Mutating a Minibinder Against a Tryparedoxin-like Protein

Target, a tryparedoxin-like protein from Bolinopsis microptera: MMKTLTFLALLCVAVARRGASIKDLLDTTYTDGAGKNVTLADLSGKYIGLYFSASWCGGCQEYTPKLVKLYNRLYEDKNWEVIWVTHDHNEPDADKYFKEMPWIRLPWDQIDTIGAKMYKLTERNYIPALTMISPDFKVLNPEASGDTEDFPDSFPWSYPAELLLD

Starting minibinder, 81 residues: IEKELREFKELYKKFKNAKNKLEADIYFRKHRLKAYFIFSILDEFLYKNPNSKEVKKAKETIEEVKKAKEKVKNEFLEIMA

The site on the target includes an acidic stretch from Glu143 to Asp150, a loop from Arg124 to Ile127, the region from Trp56 to Glu62, and nonpolar Phe151 and Leu163. The binder meets it with helix 2 and part of helix 3. All structures and changes in binding here come from prediction, not measurement.

1. Problem: What does mutating the binder's aspartate 25 to glutamate, in helix 2, do? Solution: Predicted affinity is higher, and the mutation is kept. Asp25 only grazes target Pro160, whereas Glu25 rests against target Leu163, probably thanks to its extra methylene. Binder Arg29 and Arg32 also gain salt bridges to target Glu143.

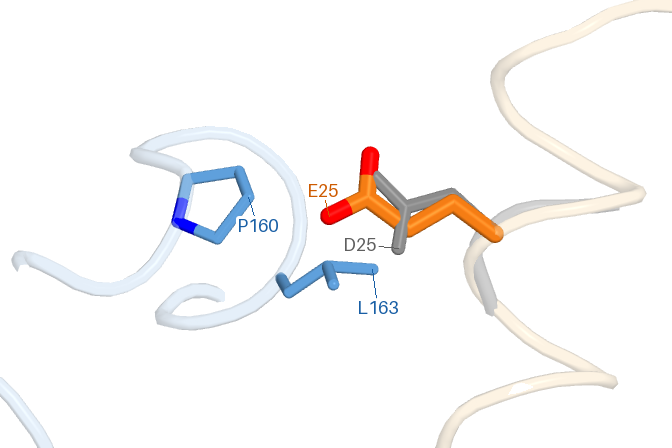
Aspartate 25 (gray) to glutamate (orange), with target Pro160 and Leu163 in blue. Only one of the repeated predictions is pictured each time, with dashes for its possible hydrogen bonds; some don't hold up in repeat predictions, and the text doesn't count them.

2. Problem: How does phenylalanine 37 to tyrosine, further along helix 2, fare? Solution: Predicted affinity is about the same, so Phe37 stays. Either ring lies against target Asn125, and the hydroxyl finds no new partner.

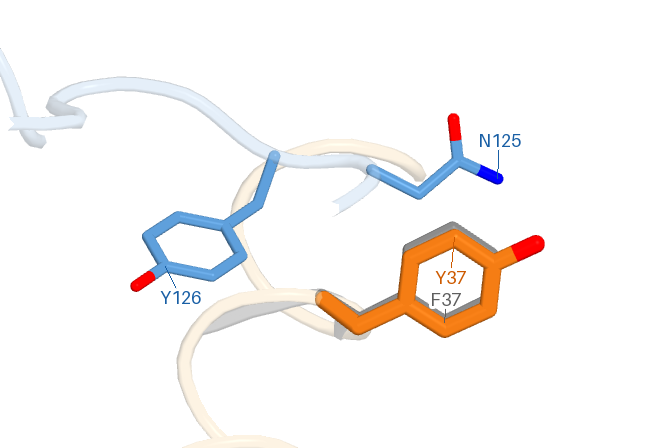
Phenylalanine 37 to tyrosine, with target Asn125 and Tyr126.

3. Problem: What follows from tyrosine 36 to arginine, in helix 2? Solution: The mutant is a comparable predicted binder and is not adopted. A hydrogen bond to target Glu149 becomes a salt bridge, and contact with target Tyr126 survives. Losses elsewhere, including binder Arg29's bridge to target Glu143, may cancel any benefit.

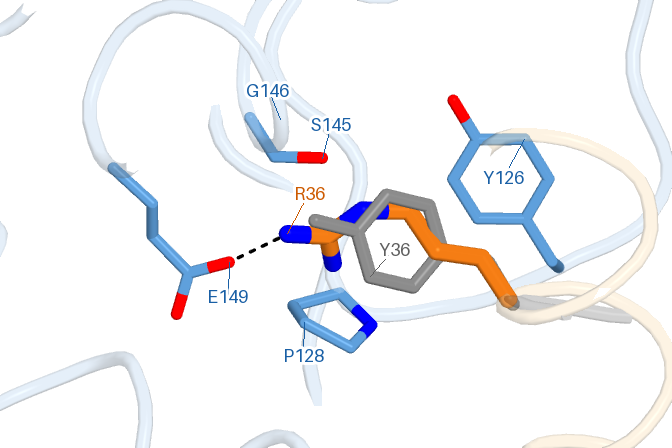
Tyrosine 36 to arginine, with target Tyr126, Ser145, Gly146 and Glu149.

4. Problem: What if helix 2 takes both arginine 32 to tryptophan and serine 40 to glutamate? Solution: The pair is expected to reduce affinity sharply and is dropped. Arg32 bridges to target Glu143, Asp147 and Asp150, while Ser40 hydrogen-bonds to the backbone of target Ile127. The mutant cannot be placed reliably, so its contacts are unknown. Removing a positive charge and adding a negative one plausibly suits this acidic site badly, but neither mutation is tested alone.

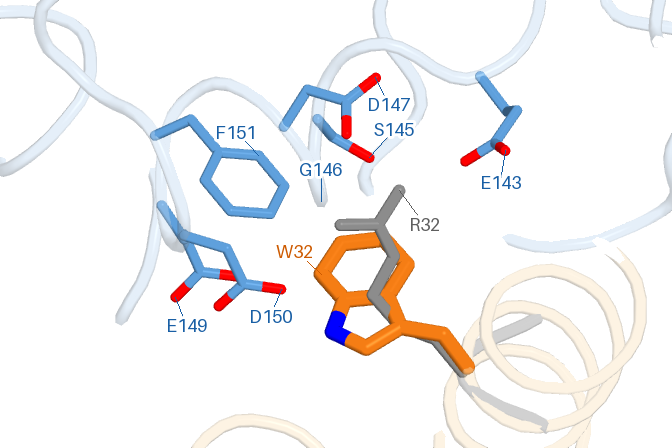
Arginine 32 to tryptophan, overlaid on the earlier design's pose, with target Glu143, Asp147 and Asp150.

5. Problem: What comes of tyrosine 47 to histidine, in helix 2, with lysine 73 to glutamate, in helix 3? Solution: This is a far poorer predicted binder, and neither mutation is kept. Tyr47 touches target Trp56 and His89, but His47 reaches only Trp56. Lys73's salt bridge to target Asp150 gives way to two neighboring negative charges. Repulsion is a likely cause, though this mutant cannot separate the two effects.

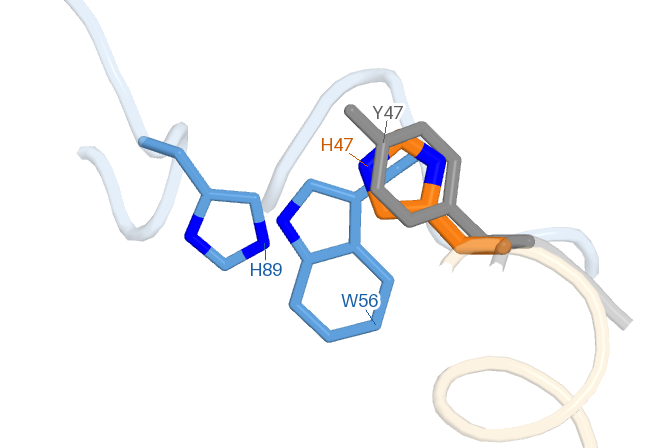
Tyrosine 47 to histidine, with target Trp56 and His89.

6. Problem: How does the complex respond to lysine 66 to proline, in helix 3? Solution: The mutation is predicted to destabilize it greatly, so Lys66 stays. The salt bridge to target Glu62 disappears, and binder Glu70 ends up near the like-charged target Asp150. Proline, lacking a backbone amide hydrogen, may also distort the helix.

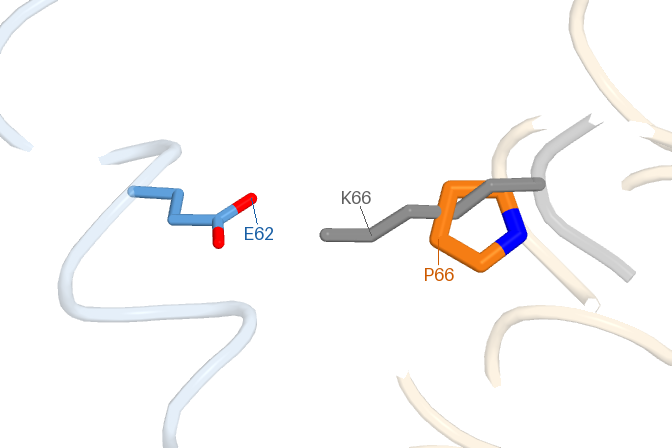
Lysine 66 to proline, with target Glu62.

7. Problem: What is the effect of leucine 33 to glutamate, in helix 2? Solution: It is expected to enhance affinity greatly, and it joins Glu25 in the best design so far. Both side chains lie against target Arg124, Tyr126 and Glu143, but glutamate adds a salt bridge to Arg124 and a hydrogen bond to Tyr126. These polar bonds apparently outweigh the nearby negative charge of Glu143.

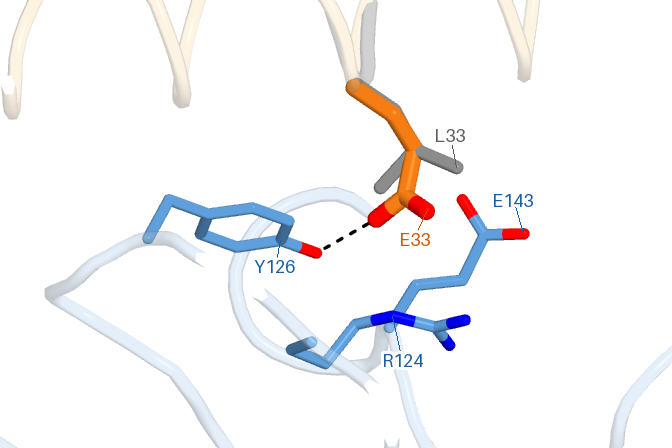
Leucine 33 to glutamate, with target Arg124, Tyr126 and Glu143.

8. Problem: With binder Glu33 in place, how does phenylalanine 37 to tyrosine fare? Solution: Predicted affinity again hardly moves, and Phe37 remains. Target Asn125 is still the only partner of either ring.

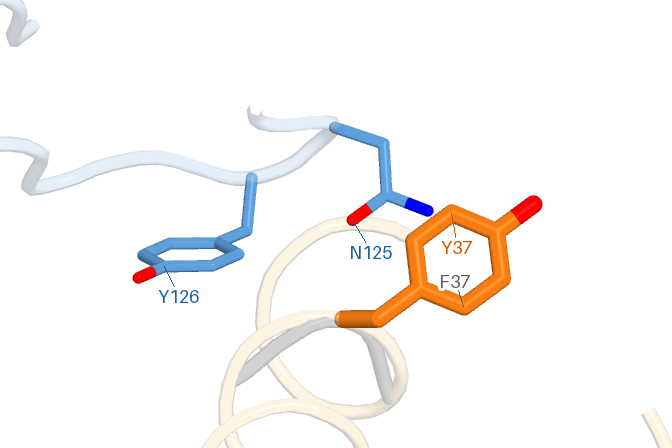
Phenylalanine 37 to tyrosine, beside target Asn125 and Tyr126.

9. Problem: What does leucine 77 to proline, in helix 3, do? Solution: The mutant underperforms in silico and is set aside. Leu77 makes a nonpolar contact with target Phe151, whereas proline has no lasting partner. Binder Arg29 and Arg32 also lose their bridges to target Glu143, suggesting that the disturbance spreads to helix 2.

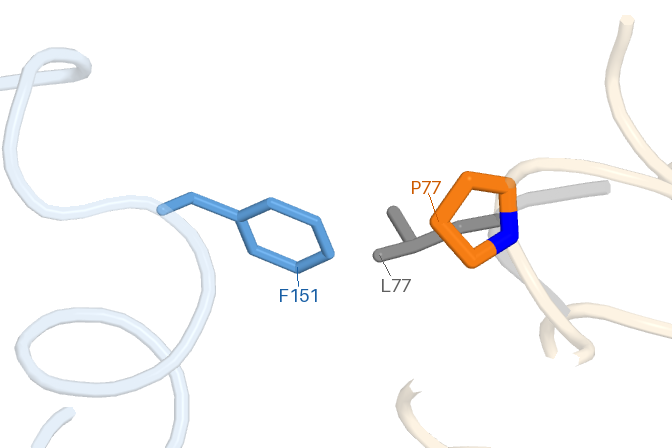
Leucine 77 to proline, with target Phe151.

10. Problem: What about arginine 29 to methionine, in helix 2? Solution: Predicted affinity is lower, so Arg29 stays. Methionine still touches target Tyr159 and Leu163 but cannot form arginine's salt bridges to target Glu143 and Asp147. Nonpolar contact alone seems a poor substitute beside these acids.

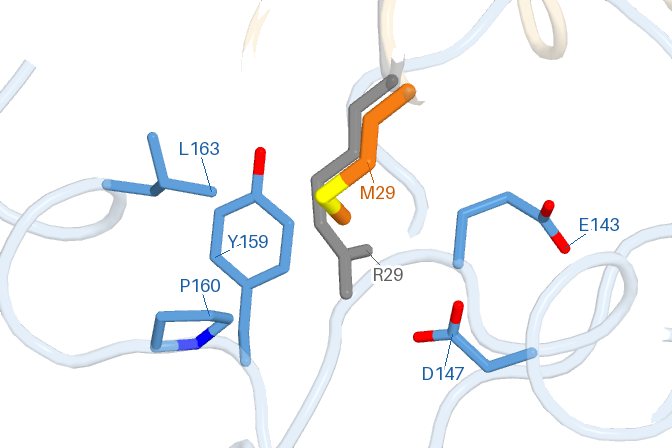
Arginine 29 to methionine, with target Glu143, Asp147, Tyr159 and Leu163.

11. Problem: How does phenylalanine 37 to leucine compare? Solution: It performs about equally in silico and is not adopted. Leucine keeps the contact with target Asn125, so an aromatic ring appears unnecessary here.

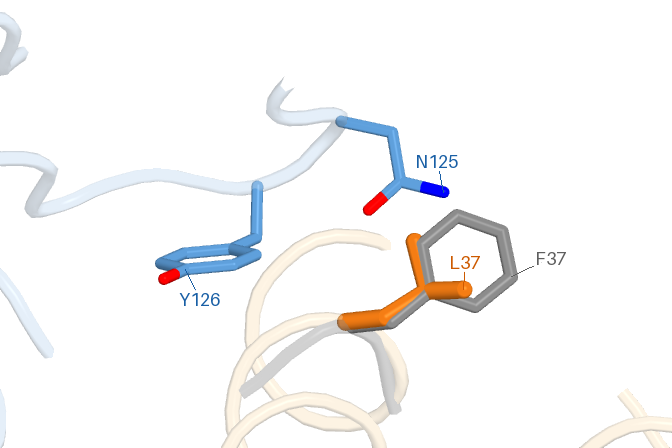
Phenylalanine 37 to leucine, with target Asn125 and Tyr126.

12. Problem: What results from glutamate 33 to asparagine together with leucine 77 to phenylalanine? Solution: Predicted affinity is much lower, and both are discarded. Asn33 retains the hydrogen bond to target Tyr126 but loses the link to target Arg124. Phe77 keeps contact with target Phe151 and also meets target Asp150. The lost salt bridge, the bulkier ring or both could be responsible.

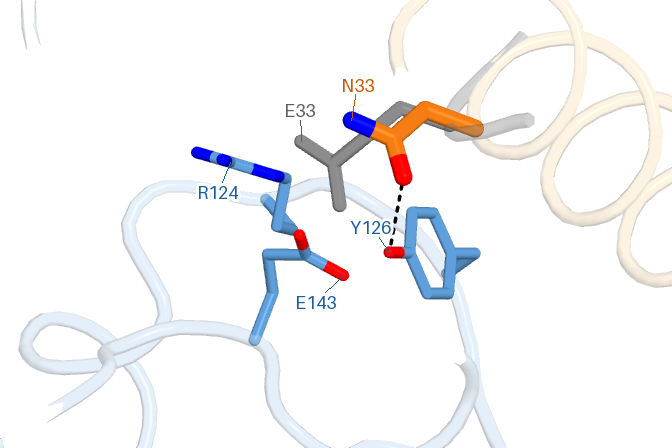
Glutamate 33 to asparagine, with target Arg124, Tyr126 and Glu143.

13. Problem: What happens with arginine 29 to lysine? Solution: The mutant is a poorer predicted binder and is not kept. Lysine holds on to target Asp147 and Leu163 but loses target Glu143, Tyr159 and Pro160. Positive charge alone seems insufficient, perhaps because arginine's broad guanidinium group can span two acids.

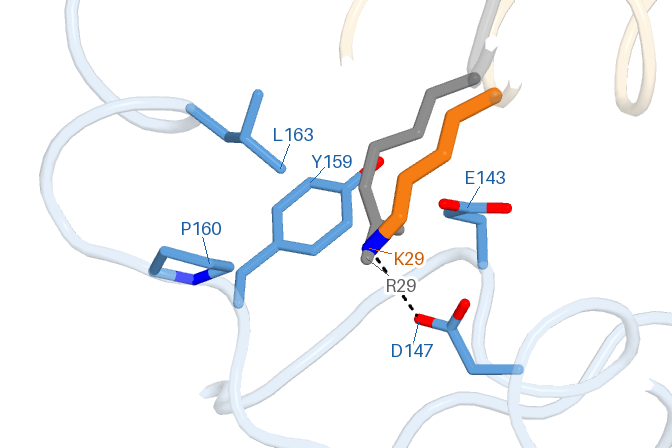
Arginine 29 to lysine, with target Glu143, Asp147, Tyr159, Pro160 and Leu163.

14. Problem: How does glutamate 33 to histidine fare? Solution: Predicted affinity is essentially unchanged, and Glu33 stays. Histidine replaces the salt bridge with hydrogen bonds to target Arg124 and Asn125 while resting on target Tyr126. This suggests that position 33 benefits from a polar bond to Arg124, with or without a negative charge.

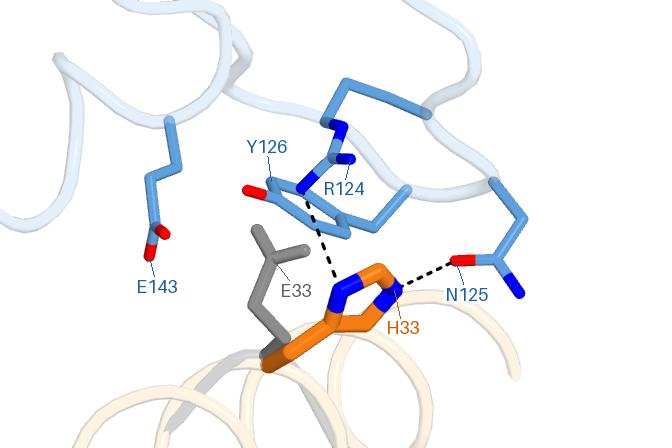
Glutamate 33 to histidine, with target Arg124, Asn125 and Tyr126.

15. Problem: What does tyrosine 47 to histidine do on its own? Solution: It roughly matches the best design so far in silico, and Tyr47 remains. Contact with target Trp56 persists, and that with target His89 seems dispensable. This points to lysine 73 to glutamate as the main liability in mutant 5, although the binder has since acquired Glu33.

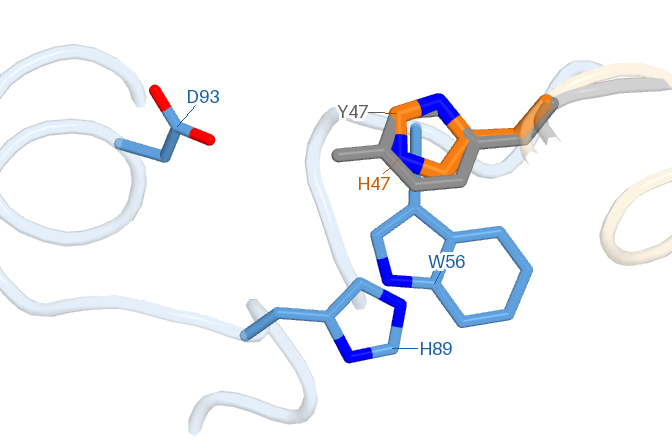
Tyrosine 47 to histidine, with target Trp56, His89 and Asp93.

16. Problem: What if helix 2 takes phenylalanine 39 to arginine and serine 40 to histidine? Solution: The pair is predicted to stabilize the complex, and both are carried forward. Phe39 has no consistent partner, whereas Arg39 forms a salt bridge to target Glu62 and a hydrogen bond to the backbone of target Gly58. His40 preserves serine's bond to the backbone of target Ile127 and adds packing against that residue. Elsewhere, binder Lys69 gains a bridge to target Glu149 as binder Lys73 loses its own to target Asp150. The added contacts plausibly explain the gain, but neither mutation can be credited alone.

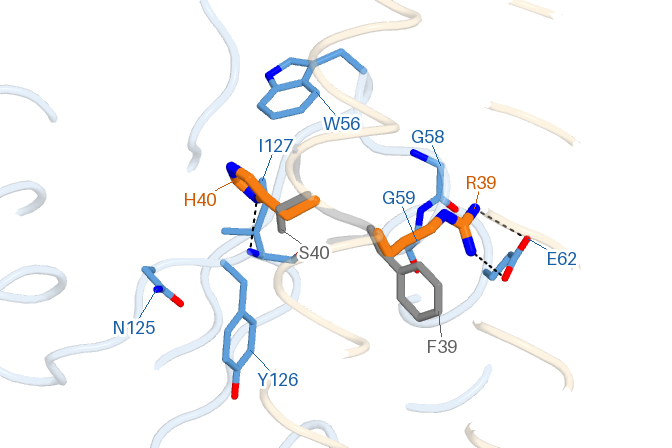
Phenylalanine 39 to arginine and serine 40 to histidine, with target Gly58, Glu62, Tyr126 and Ile127.

17. Problem: What comes of glutamate 25 to tryptophan with aspartate 43 to glutamine, both in helix 2? Solution: The mutant underperforms by a wide margin in silico and is rejected. Trp25 extends the contact with target Leu163 to Tyr159 and Pro160. Asp43 hydrogen-bonds to the backbone of target Gly58 and Gly59 and touches target Cys57, whereas Gln43 engages only Gly58. A short carboxylate may fit this glycine backbone better, though harm from the bulky tryptophan cannot be excluded.

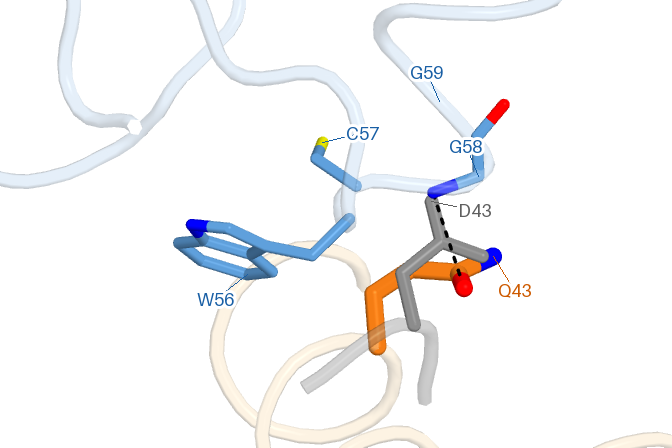
Aspartate 43 to glutamine, with target Cys57, Gly58 and Gly59.

The best design overall is mutant 16, a far better predicted binder than the start. It carries aspartate 25 to glutamate, leucine 33 to glutamate, phenylalanine 39 to arginine and serine 40 to histidine.

Final sequence: IEKELREFKELYKKFKNAKNKLEAEIYFRKHREKAYFIRHILDEFLYKNPNSKEVKKAKETIEEVKKAKEKVKNEFLEIMA

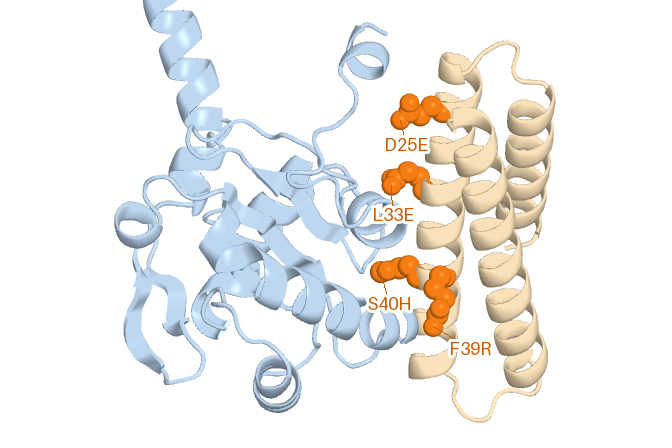
The final complex, with the target pale blue, the binder pale orange and side chains that differ from the start as orange spheres.

The predictions favor a binder whose helix 2 answers the target's charges and exposed backbone. Arginines at 29 and 32 face the acidic stretch, and neither lysine nor methionine serves as well at 29. Position 33 does best with a polar side chain that bonds to target Arg124, such as glutamate or histidine, and position 25 prefers glutamate to aspartate. Arg39 and His40 are favored as a pair. Binder Asp43 appears worth keeping for its backbone hydrogen bonds, although it, like Arg32, is only tested in a double mutant.

In helix 3, the predictions favor Lys66 opposite target Glu62 and Leu77 against target Phe151. There is more freedom at binder position 36 (tyrosine or arginine), 37 (phenylalanine, tyrosine or leucine) and 47 (tyrosine or histidine). They argue against proline at 66 or 77, against stripping arginines from the acidic stretch and, by inference, against an acid at 73 beside target Asp150.